Designing a minibinder against an Eggerthellaceae amino acid-binding protein

Our target is an amino acid-binding protein from Eggerthellaceae, or possibly one domain of it. The site spans several strands, their neighbouring loops and one side of a helix.

Target sequence: MIDQLTVFLGNTEGRLTALCKALGDAGIQMHALALADTTDYGLVRIICDNPAKAMASLGEEGFAASLAKVVAVEVPNVPGGLAQVFGVFDGTELNIEYCYCFADARRSAIVALKTGEEAMELLTKAGFTVLHPNDLYAA

We start from this 88-residue minibinder: SEEYVRKVREFFERIAEENPPFFEEVVRELSQAPVPGKDEGLGLGINREAPNRFVLRVYTRDGEVYELRLERDPETGRIRVLSERRVR

A model of the two together, with the target as the first chain:
């Protein structure tokens, strides 16, 4: 599974800009950013090339942040490709709490899924490419 | 390290009073957060002990772990810190 960085932003200052700047100043390459809005507050989900370093850097800047585990899988680049991915879970008891899409450096479409680790084997057996730390993290 | 713990505590105090639905979302997310291993660095965790009582764990860069026992007033959202201790 891949480490997702989750940053909790309150409704003060330009904190999304400050977050992105703090990560950039630490040399962290972002692959994906997804904002889960509430009205005045934000929960920011980030896939990056060095989650451990990102956590350390954000703590120095005073951000409240945590890590979560997600499954990252390549999406077929055809109409209905994402539906093919989700179809793997039909008839299973796996719950997908949330998901979001992004592109990696190879220009592949990737979906991040908040779900159980069992999803990795199901997706692999169905012929999909599941991504691992070596596919997304630096060195 | 105590500066980070203070900033985190103040963040929780603020959101619990100002935005109770967001506070509940943050609690849910942190209840699922993996515990950092020894020397793995920063982290946050929370356990709900009762509807308005929580144990917040703050893992600092220096390998310290602080436990804050929090009680939230159900009518106002105000957080009362019942205890704060360094457990590592």
């Amino acid at each position: 599974m891949i480490d997702q960085l989750t940053v909790f932003l309150g409704n003060t200052e330009g904190r999304l800009t400050a977050l992105c700047k703090a990560l950039g100043d630490a040399g962290i390459q972002m692959h994906a950013l997804a904002l889960a809005d509430t009205t005045d507050y934000g929960l920011v989900r980030i896939i990056c090339d060095n989650p451990a370093k990102a956590m350390a850097s954000l703590g120095e800047e005073g951000f409240a942040a945590s890590l979560a585990k997600v499954v990252a899988v390549e999406v077929p680049n055809v109409p209905g490709g994402l539906a093919q991915v989700f179809g793997v879970f039909d008839g299973t008891e796996l719950n997908i709490e949330y998901c979001y899409c992004f592109a990696d450096a190879r220009r592949s479409a990737i979906v991040a899924l908040k779900t159980g680790e069992e999803a990795m084997e199901l997706l692999t057996k169905a012929g999909f490419t599941v991504l691992h730390p070596n596919d997304l993290y630096a060195a | 390290s105590e500066e980070y713990v203070r900033k985190v505590r103040e963040f929780f105090e603020r959101i619990a009073e100002e935005n109770p639905p967001f506070f509940e979302e943050v609690v849910r997310e942190l209840s699922q957060a993996p515990v950092p291993g020894k020397d793995e660095g920063l982290g946050l965790g929370i356990n709900r002990e009762a509807p308005n009582r929580f144990v917040l764990r703050v893992y600092t860069r220096d390998g310290e772990v602080y436990e804050l026992r929090l009680e939230r007033d159900p009518e106002t959202g105000r957080i009362r810190v019942l205890s704060e201790r360094r457990v590592r």

All structures here come from models, and all effects on binding are predicted from them rather than measured. Each design makes substitutions in the binder and is compared with the incumbent, the best design so far.

1. We begin with leucine in place of Ile15, a first-helix residue resting against the target's Tyr41. This is expected to hurt, so the starting design stays. The model finds no reliable placement for the variant; perhaps leucine's branching fits poorly beside the ring.

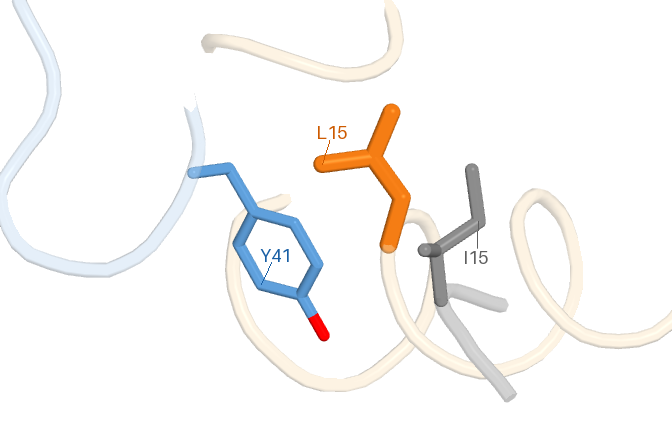
Leucine in place of Ile15 near Tyr41, with the old side chain gray, the new one orange and the target blue. Only one of the repeated predictions is pictured each time, with dashes for its possible hydrogen bonds; the description keeps to bonds found in a majority of the models.

2. Next comes valine in place of Arg61, a loop residue forming a salt bridge with the target's Glu60. The modelled interface improves, and this becomes the incumbent. Val61 takes over contact with the target's Ala56 from the binder's Leu42. A compact nonpolar group may suit this helix better than a flexible, exposed ion pair.

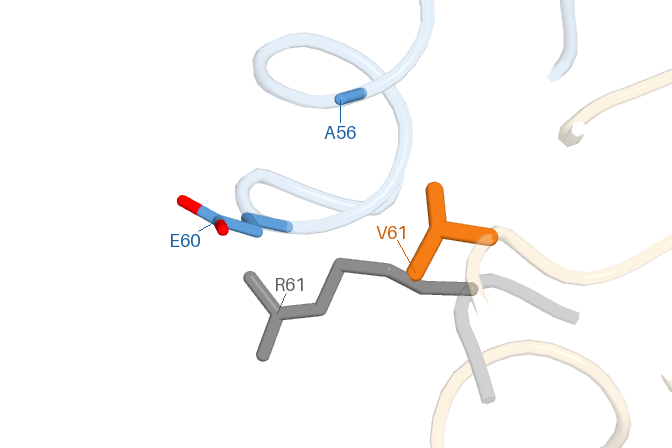
Valine in place of Arg61, with the target's Ala56 and Glu60.

3. Here we have glutamate in place of Leu42, which sits in a loop against the target's Met55 and Gly59. The change is predicted to be severely damaging and is dropped. No convincing complex emerges, plausibly because a charge is costly to bury against a nonpolar patch.

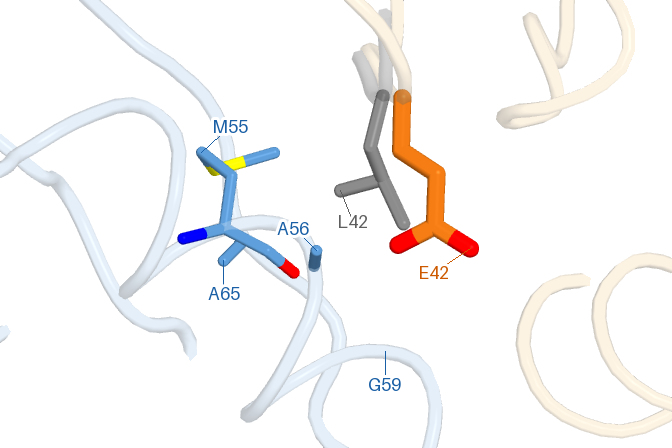
Glutamate in place of Leu42, with the target's Met55, Ala56, Gly59 and Ala65.

4. Now consider leucine in place of Tyr4. This first-helix tyrosine lies on the target's Gly59 and hydrogen-bonds to the backbone of its Phe63. Leucine is predicted to impair binding greatly, and we keep tyrosine. The binding geometry becomes uncertain, probably because leucine offers neither a flat ring nor a hydrogen-bonding side chain.

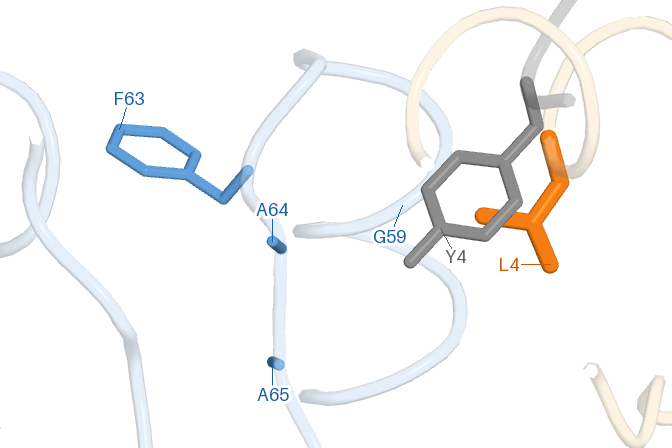
Leucine in place of Tyr4, with the target's Gly59, Phe63, Ala64 and Ala65.

5. This design has isoleucine in place of Arg9, leucine in place of Val26 and arginine in place of Val61. Arg9 has no lasting target contact, while Val26 touches the target's Phe8 and Val61 its Ala56. The modelled interface deteriorates sharply, and the incumbent stands. No dependable pose remains. Restoring arginine undoes an earlier gain, but either companion could also contribute.

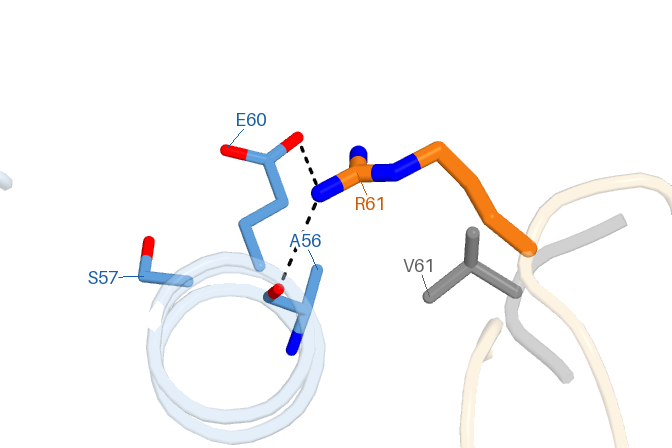
Arginine in place of Val61, with the target's Ala56, Ser57 and Glu60.

6. In the loop after the second helix, we put glutamate in place of Pro34 and serine in place of Glu40. Pro34 leans on the target's Leu67, and Glu40 only grazes its Lys69. The pair is predicted to be advantageous and is carried forward. Glu34 lies along the target's Leu67, Ala68 and Lys69, with a backbone-to-backbone hydrogen bond to Leu67; Ser40 makes no steady contact. Elsewhere, the binder's Glu29 gains a hydrogen bond to the target's Thr6. Proline lacks an amide hydrogen, so replacing it may help the loop pair with the strand, though neither substitution is tested alone.

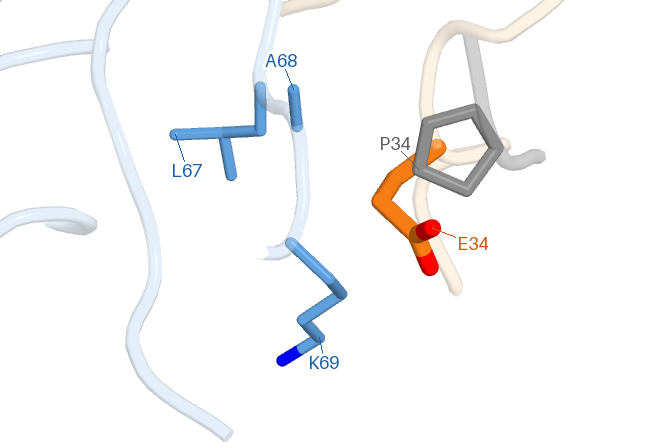
Glutamate in place of Pro34, with the target's Leu67, Ala68 and Lys69.

7. We return to the contact with the target's Tyr41, using alanine in place of Ile15. This is expected to help, and we adopt it. Alanine still touches Tyr41, while the binder's Phe11 now reaches that ring too and its Phe22 gains contact with the target's Phe8. A smaller side chain may let the surrounding aromatics settle closer.

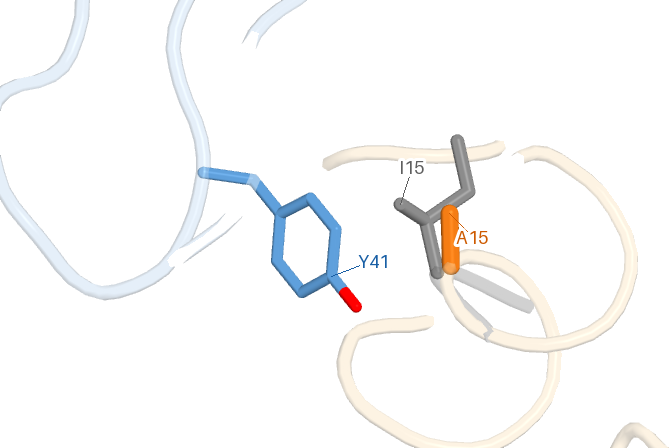
Alanine in place of Ile15, with the target's Tyr41.

8. Take isoleucine in place of Phe11, methionine in place of Ala15 and leucine in place of Glu29. Phe11 covers the target's Phe8, Leu9, Gly10 and Tyr41, and Ala15 also meets Tyr41. Glu29, on the second helix, hydrogen-bonds to the target's Thr6 and forms a salt bridge with its Arg45. The combination is predicted to be very harmful and is discarded. The model cannot dock it confidently. Lost aromatic surface, crowding and lost polar bonds are all possible causes.

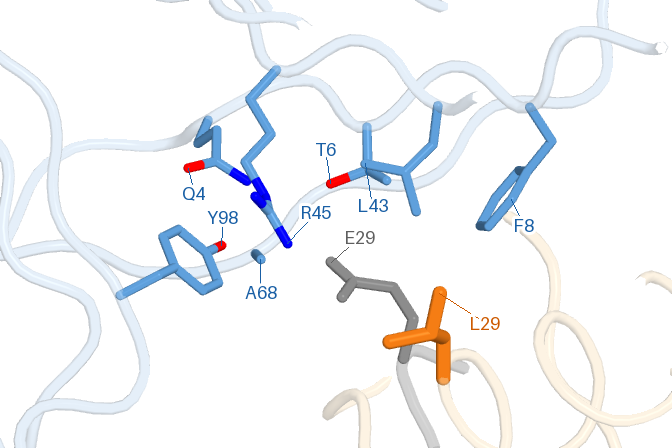
Leucine in place of Glu29, with target residues including Thr6, Phe8 and Arg45.

9. Next is asparagine in place of Tyr4, which now lies over the target's Gly59 and Gly62 and still bonds to its Phe63 backbone. The modelled interface deteriorates badly, so tyrosine stays. No clear pose is found. Asparagine can hydrogen-bond but, like leucine, is shorter and has no ring, suggesting that reach and flat surface matter here.

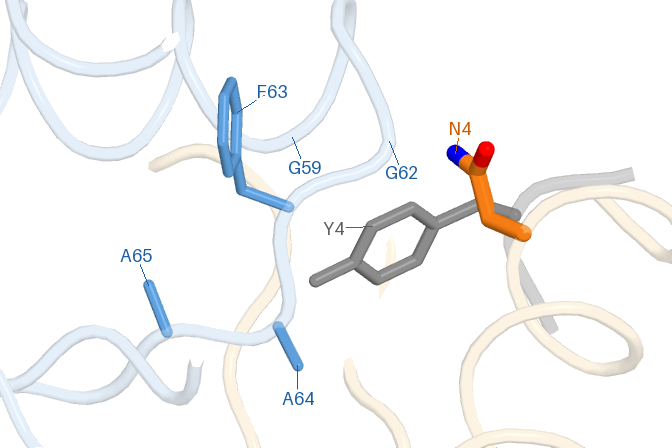
Asparagine in place of Tyr4, with target residues including Gly59, Gly62 and Phe63.

10. Here we combine threonine in place of Asn19, glutamine in place of Glu29 and tyrosine in place of Leu44. On the target, Asn19 touches Tyr41, Glu29 engages Thr6, Phe8 and Arg45, and Leu44, from the binder's first strand, meets Ala64 and Ala65. These changes are expected to hurt a great deal, and none is kept. The placement is unreliable. Glutamine cannot form the salt bridge and tyrosine may be too bulky, but the effects cannot be separated.

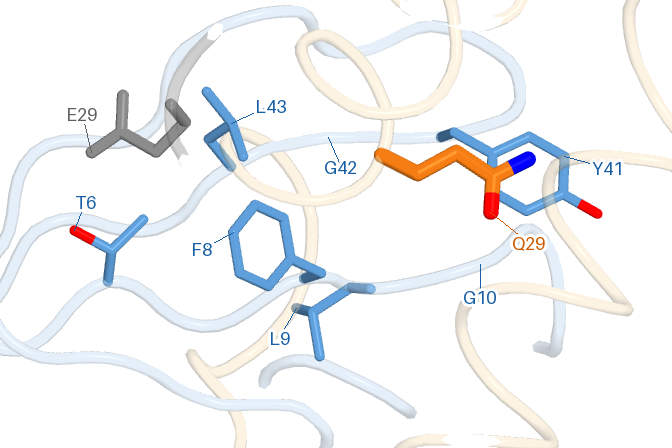
Glutamine in place of Glu29, overlaid on the earlier pose, with target residues including Thr6, Phe8 and Leu43.

11. We try tryptophan in place of both Glu25, which has no steady target contact, and Glu34, which runs along the target's strand from Leu67 to Lys69. The pair is predicted to impair binding severely, leaving the incumbent unchanged. No trustworthy complex forms in the model. Either large ring might obstruct the approach.

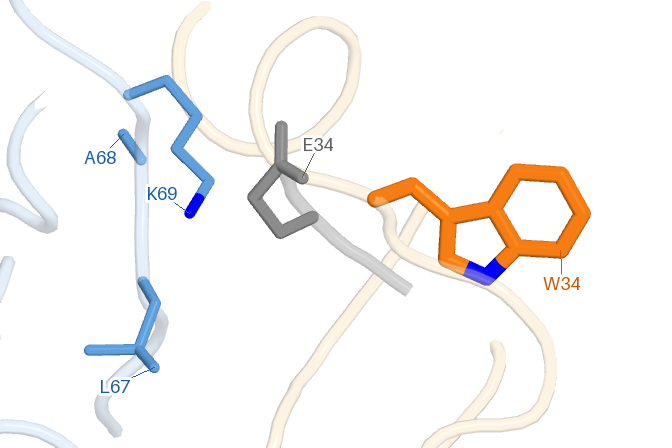
Tryptophan in place of Glu34, with the target's Leu67, Ala68 and Lys69.

12. The second helix now gets tyrosine in place of Phe22, leucine in place of Glu24 and threonine in place of Gln32. On the target, Phe22 contacts Phe8, Tyr41, Gly42 and Leu43, Glu24 holds nothing steadily, and Gln32 just brushes Glu97 and Lys114. This set is predicted to be helpful and becomes the incumbent. Tyr22 keeps the Tyr41 and Gly42 contacts and hydrogen-bonds to the Gly42 backbone. Thr32 hydrogen-bonds to Lys114, while Leu24 stays clear. The binder's Phe12 picks up the target's Ala64, and its Asn19 leaves Tyr41. The new hydrogen bonds may explain the gain, though the credit belongs to the set.

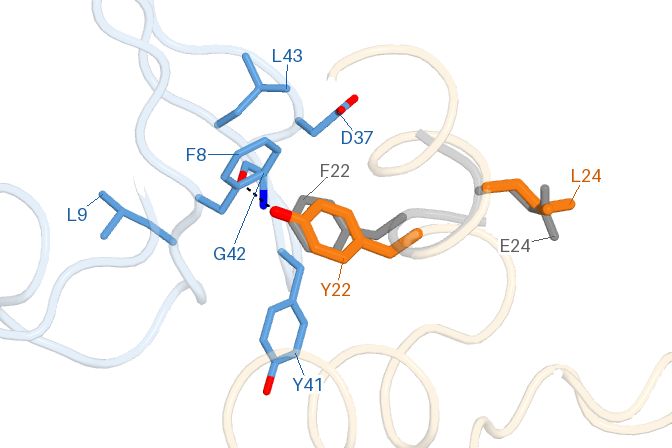
Tyrosine in place of Phe22 and leucine in place of Glu24, with target residues including Phe8, Tyr41 and Gly42.

13. Consider glutamine in place of Glu18 and tyrosine in place of Glu34. Glu18, on the first helix, hydrogen-bonds to the target's Tyr41, and Glu34 pairs with its Leu67 backbone. The result is predicted to be highly damaging, and we set it aside. The model settles on no pose. A weaker bond to Tyr41 or a ring crowding the strand could be responsible.

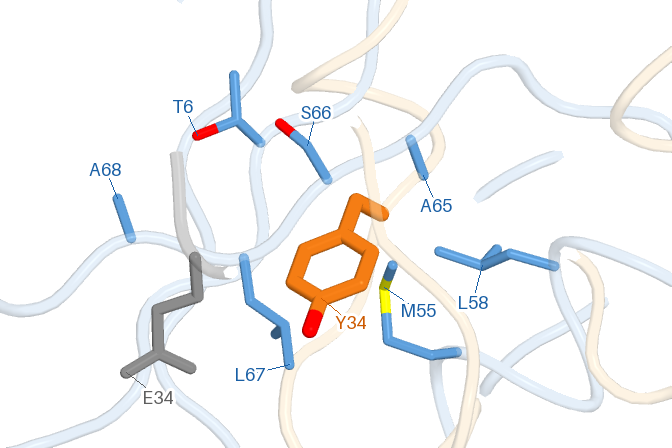
Tyrosine in place of Glu34, overlaid on the earlier pose, with target residues including Ser66, Leu67 and Ala68.

14. Now we have phenylalanine in place of Tyr22, which bonds to the target's Gly42 backbone, and threonine in place of Ala33, a loop residue skimming its Ser66 and Leu67. The modelled interface deteriorates markedly, and the incumbent holds. The binder shifts: Phe22 touches only Gly42, and Thr33 meets the target's Ala68. The binder's Tyr4 loses the target's Gly62 and Phe63, hydrogen bond included. Either substitution might cause this displacement.

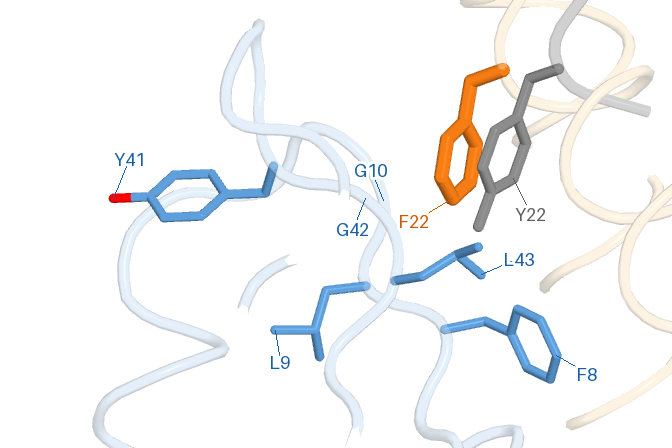
Phenylalanine in place of Tyr22, with target residues including Phe8, Tyr41 and Gly42.

15. This design has lysine in place of Tyr22, the ring lying against the target's Tyr41 and Gly42. It is predicted to be very harmful and is not kept. Lysine touches the target's Thr38 and Tyr41 and forms a salt bridge with its Asp37, but the Gly42 bond disappears. The binder's Phe12 also loses the target's Phe8 and Ala64. The new ion pair apparently cannot make up for these losses.

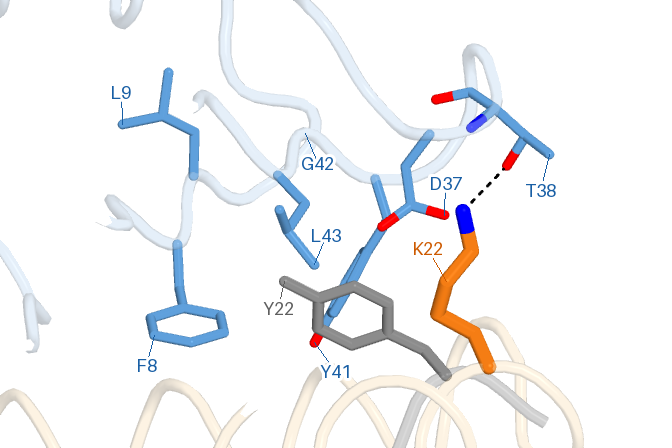
Lysine in place of Tyr22, with target residues including Asp37, Thr38, Tyr41 and Gly42.

16. We combine glutamine in place of Glu18, lysine in place of Glu29 and alanine in place of Gly43. On the target, Glu18 bonds to Tyr41, Glu29 bonds to Thr6 and Arg45, and the strand residue Gly43 lightly touches Met55 and Ala65. The trio is expected to hurt substantially, so we drop it. No credible pose results. Repulsion between lysine and Arg45 is a plausible cause, although it is not isolated.

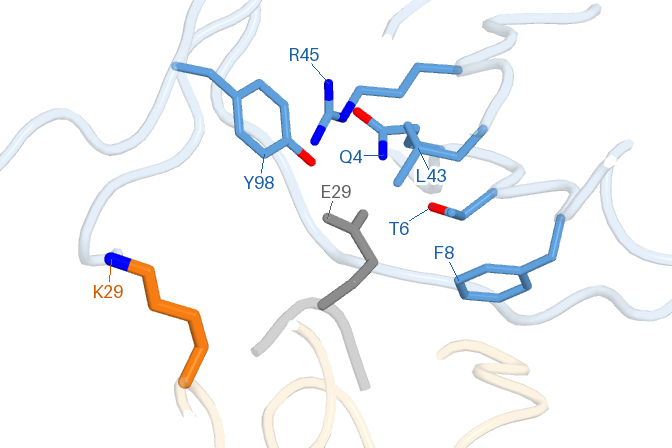
Lysine in place of Glu29, overlaid on the earlier pose, with target residues including Thr6, Phe8 and Arg45.

17. Here, phenylalanine in place of Tyr22 stands alone, removing just the hydroxyl from the residue that bonds to the target's Gly42. This is predicted to impair binding greatly, and tyrosine remains. The model no longer places the binder with confidence. That suggests the hydroxyl is an important anchor in this incumbent, even though earlier ones dock with phenylalanine.

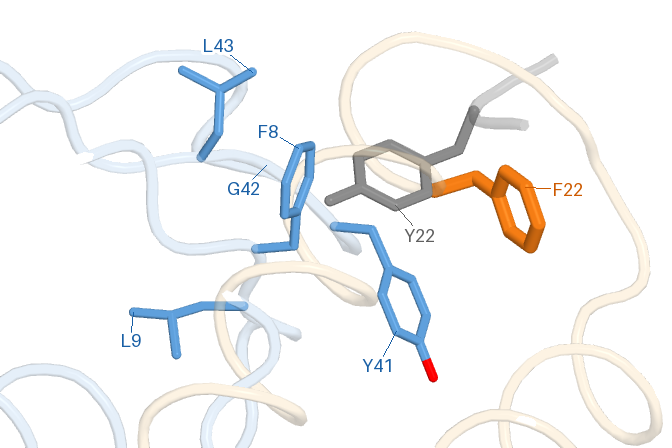
Phenylalanine in place of Tyr22, overlaid on the earlier pose, with target residues including Tyr41, Gly42 and Leu43.

The best overall is design 12, which carries Ala15, Tyr22, Leu24, Thr32, Glu34, Ser40 and Val61. Its interface is modelled with confidence and is predicted to be far better than the starting one.

Final sequence: SEEYVRKVREFFERAAEENPPYFLEVVRELSTAEVPGKDSGLGLGINREAPNRFVLRVYTVDGEVYELRLERDPETGRIRVLSERRVR

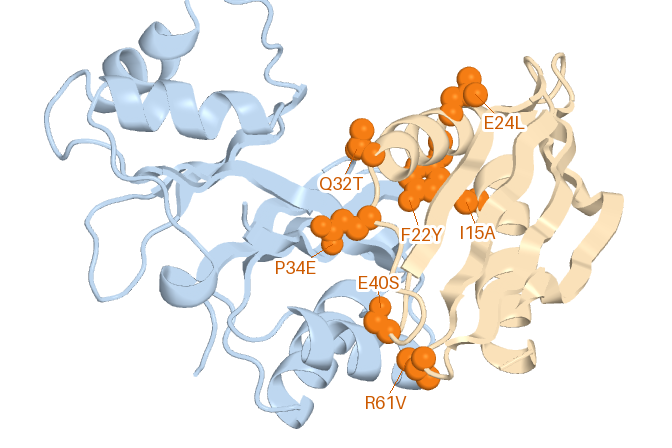
The final complex, with the target pale blue, the binder pale orange and side chains that differ from the start as orange spheres.

So what does this target want? The predictions favor a nonpolar core: the binder's Phe11, Phe12, Val26, Leu30 and Leu44 around the target's Phe8, and the binder's Leu42 and Val61 against the target's helix. They favor tyrosines at binder positions 4 and 22, each providing a ring and a hydrogen bond to the target's backbone, and a small residue at 15, beside the target's Tyr41.

With less certainty, since these positions change only in combination, they favor glutamate at 29 for the target's Thr6 and Arg45, glutamate at 18 for its Tyr41, threonine at 32 for its Lys114, and a residue at 34 that can pair with its Leu67 backbone.

They argue against a negative charge at binder position 42, leucine at 15 and replacing either tyrosine, and more tentatively against large rings at 34 or removing the charge at 29. In these models, an added salt bridge is no substitute for close packing and well-placed hydrogen bonds.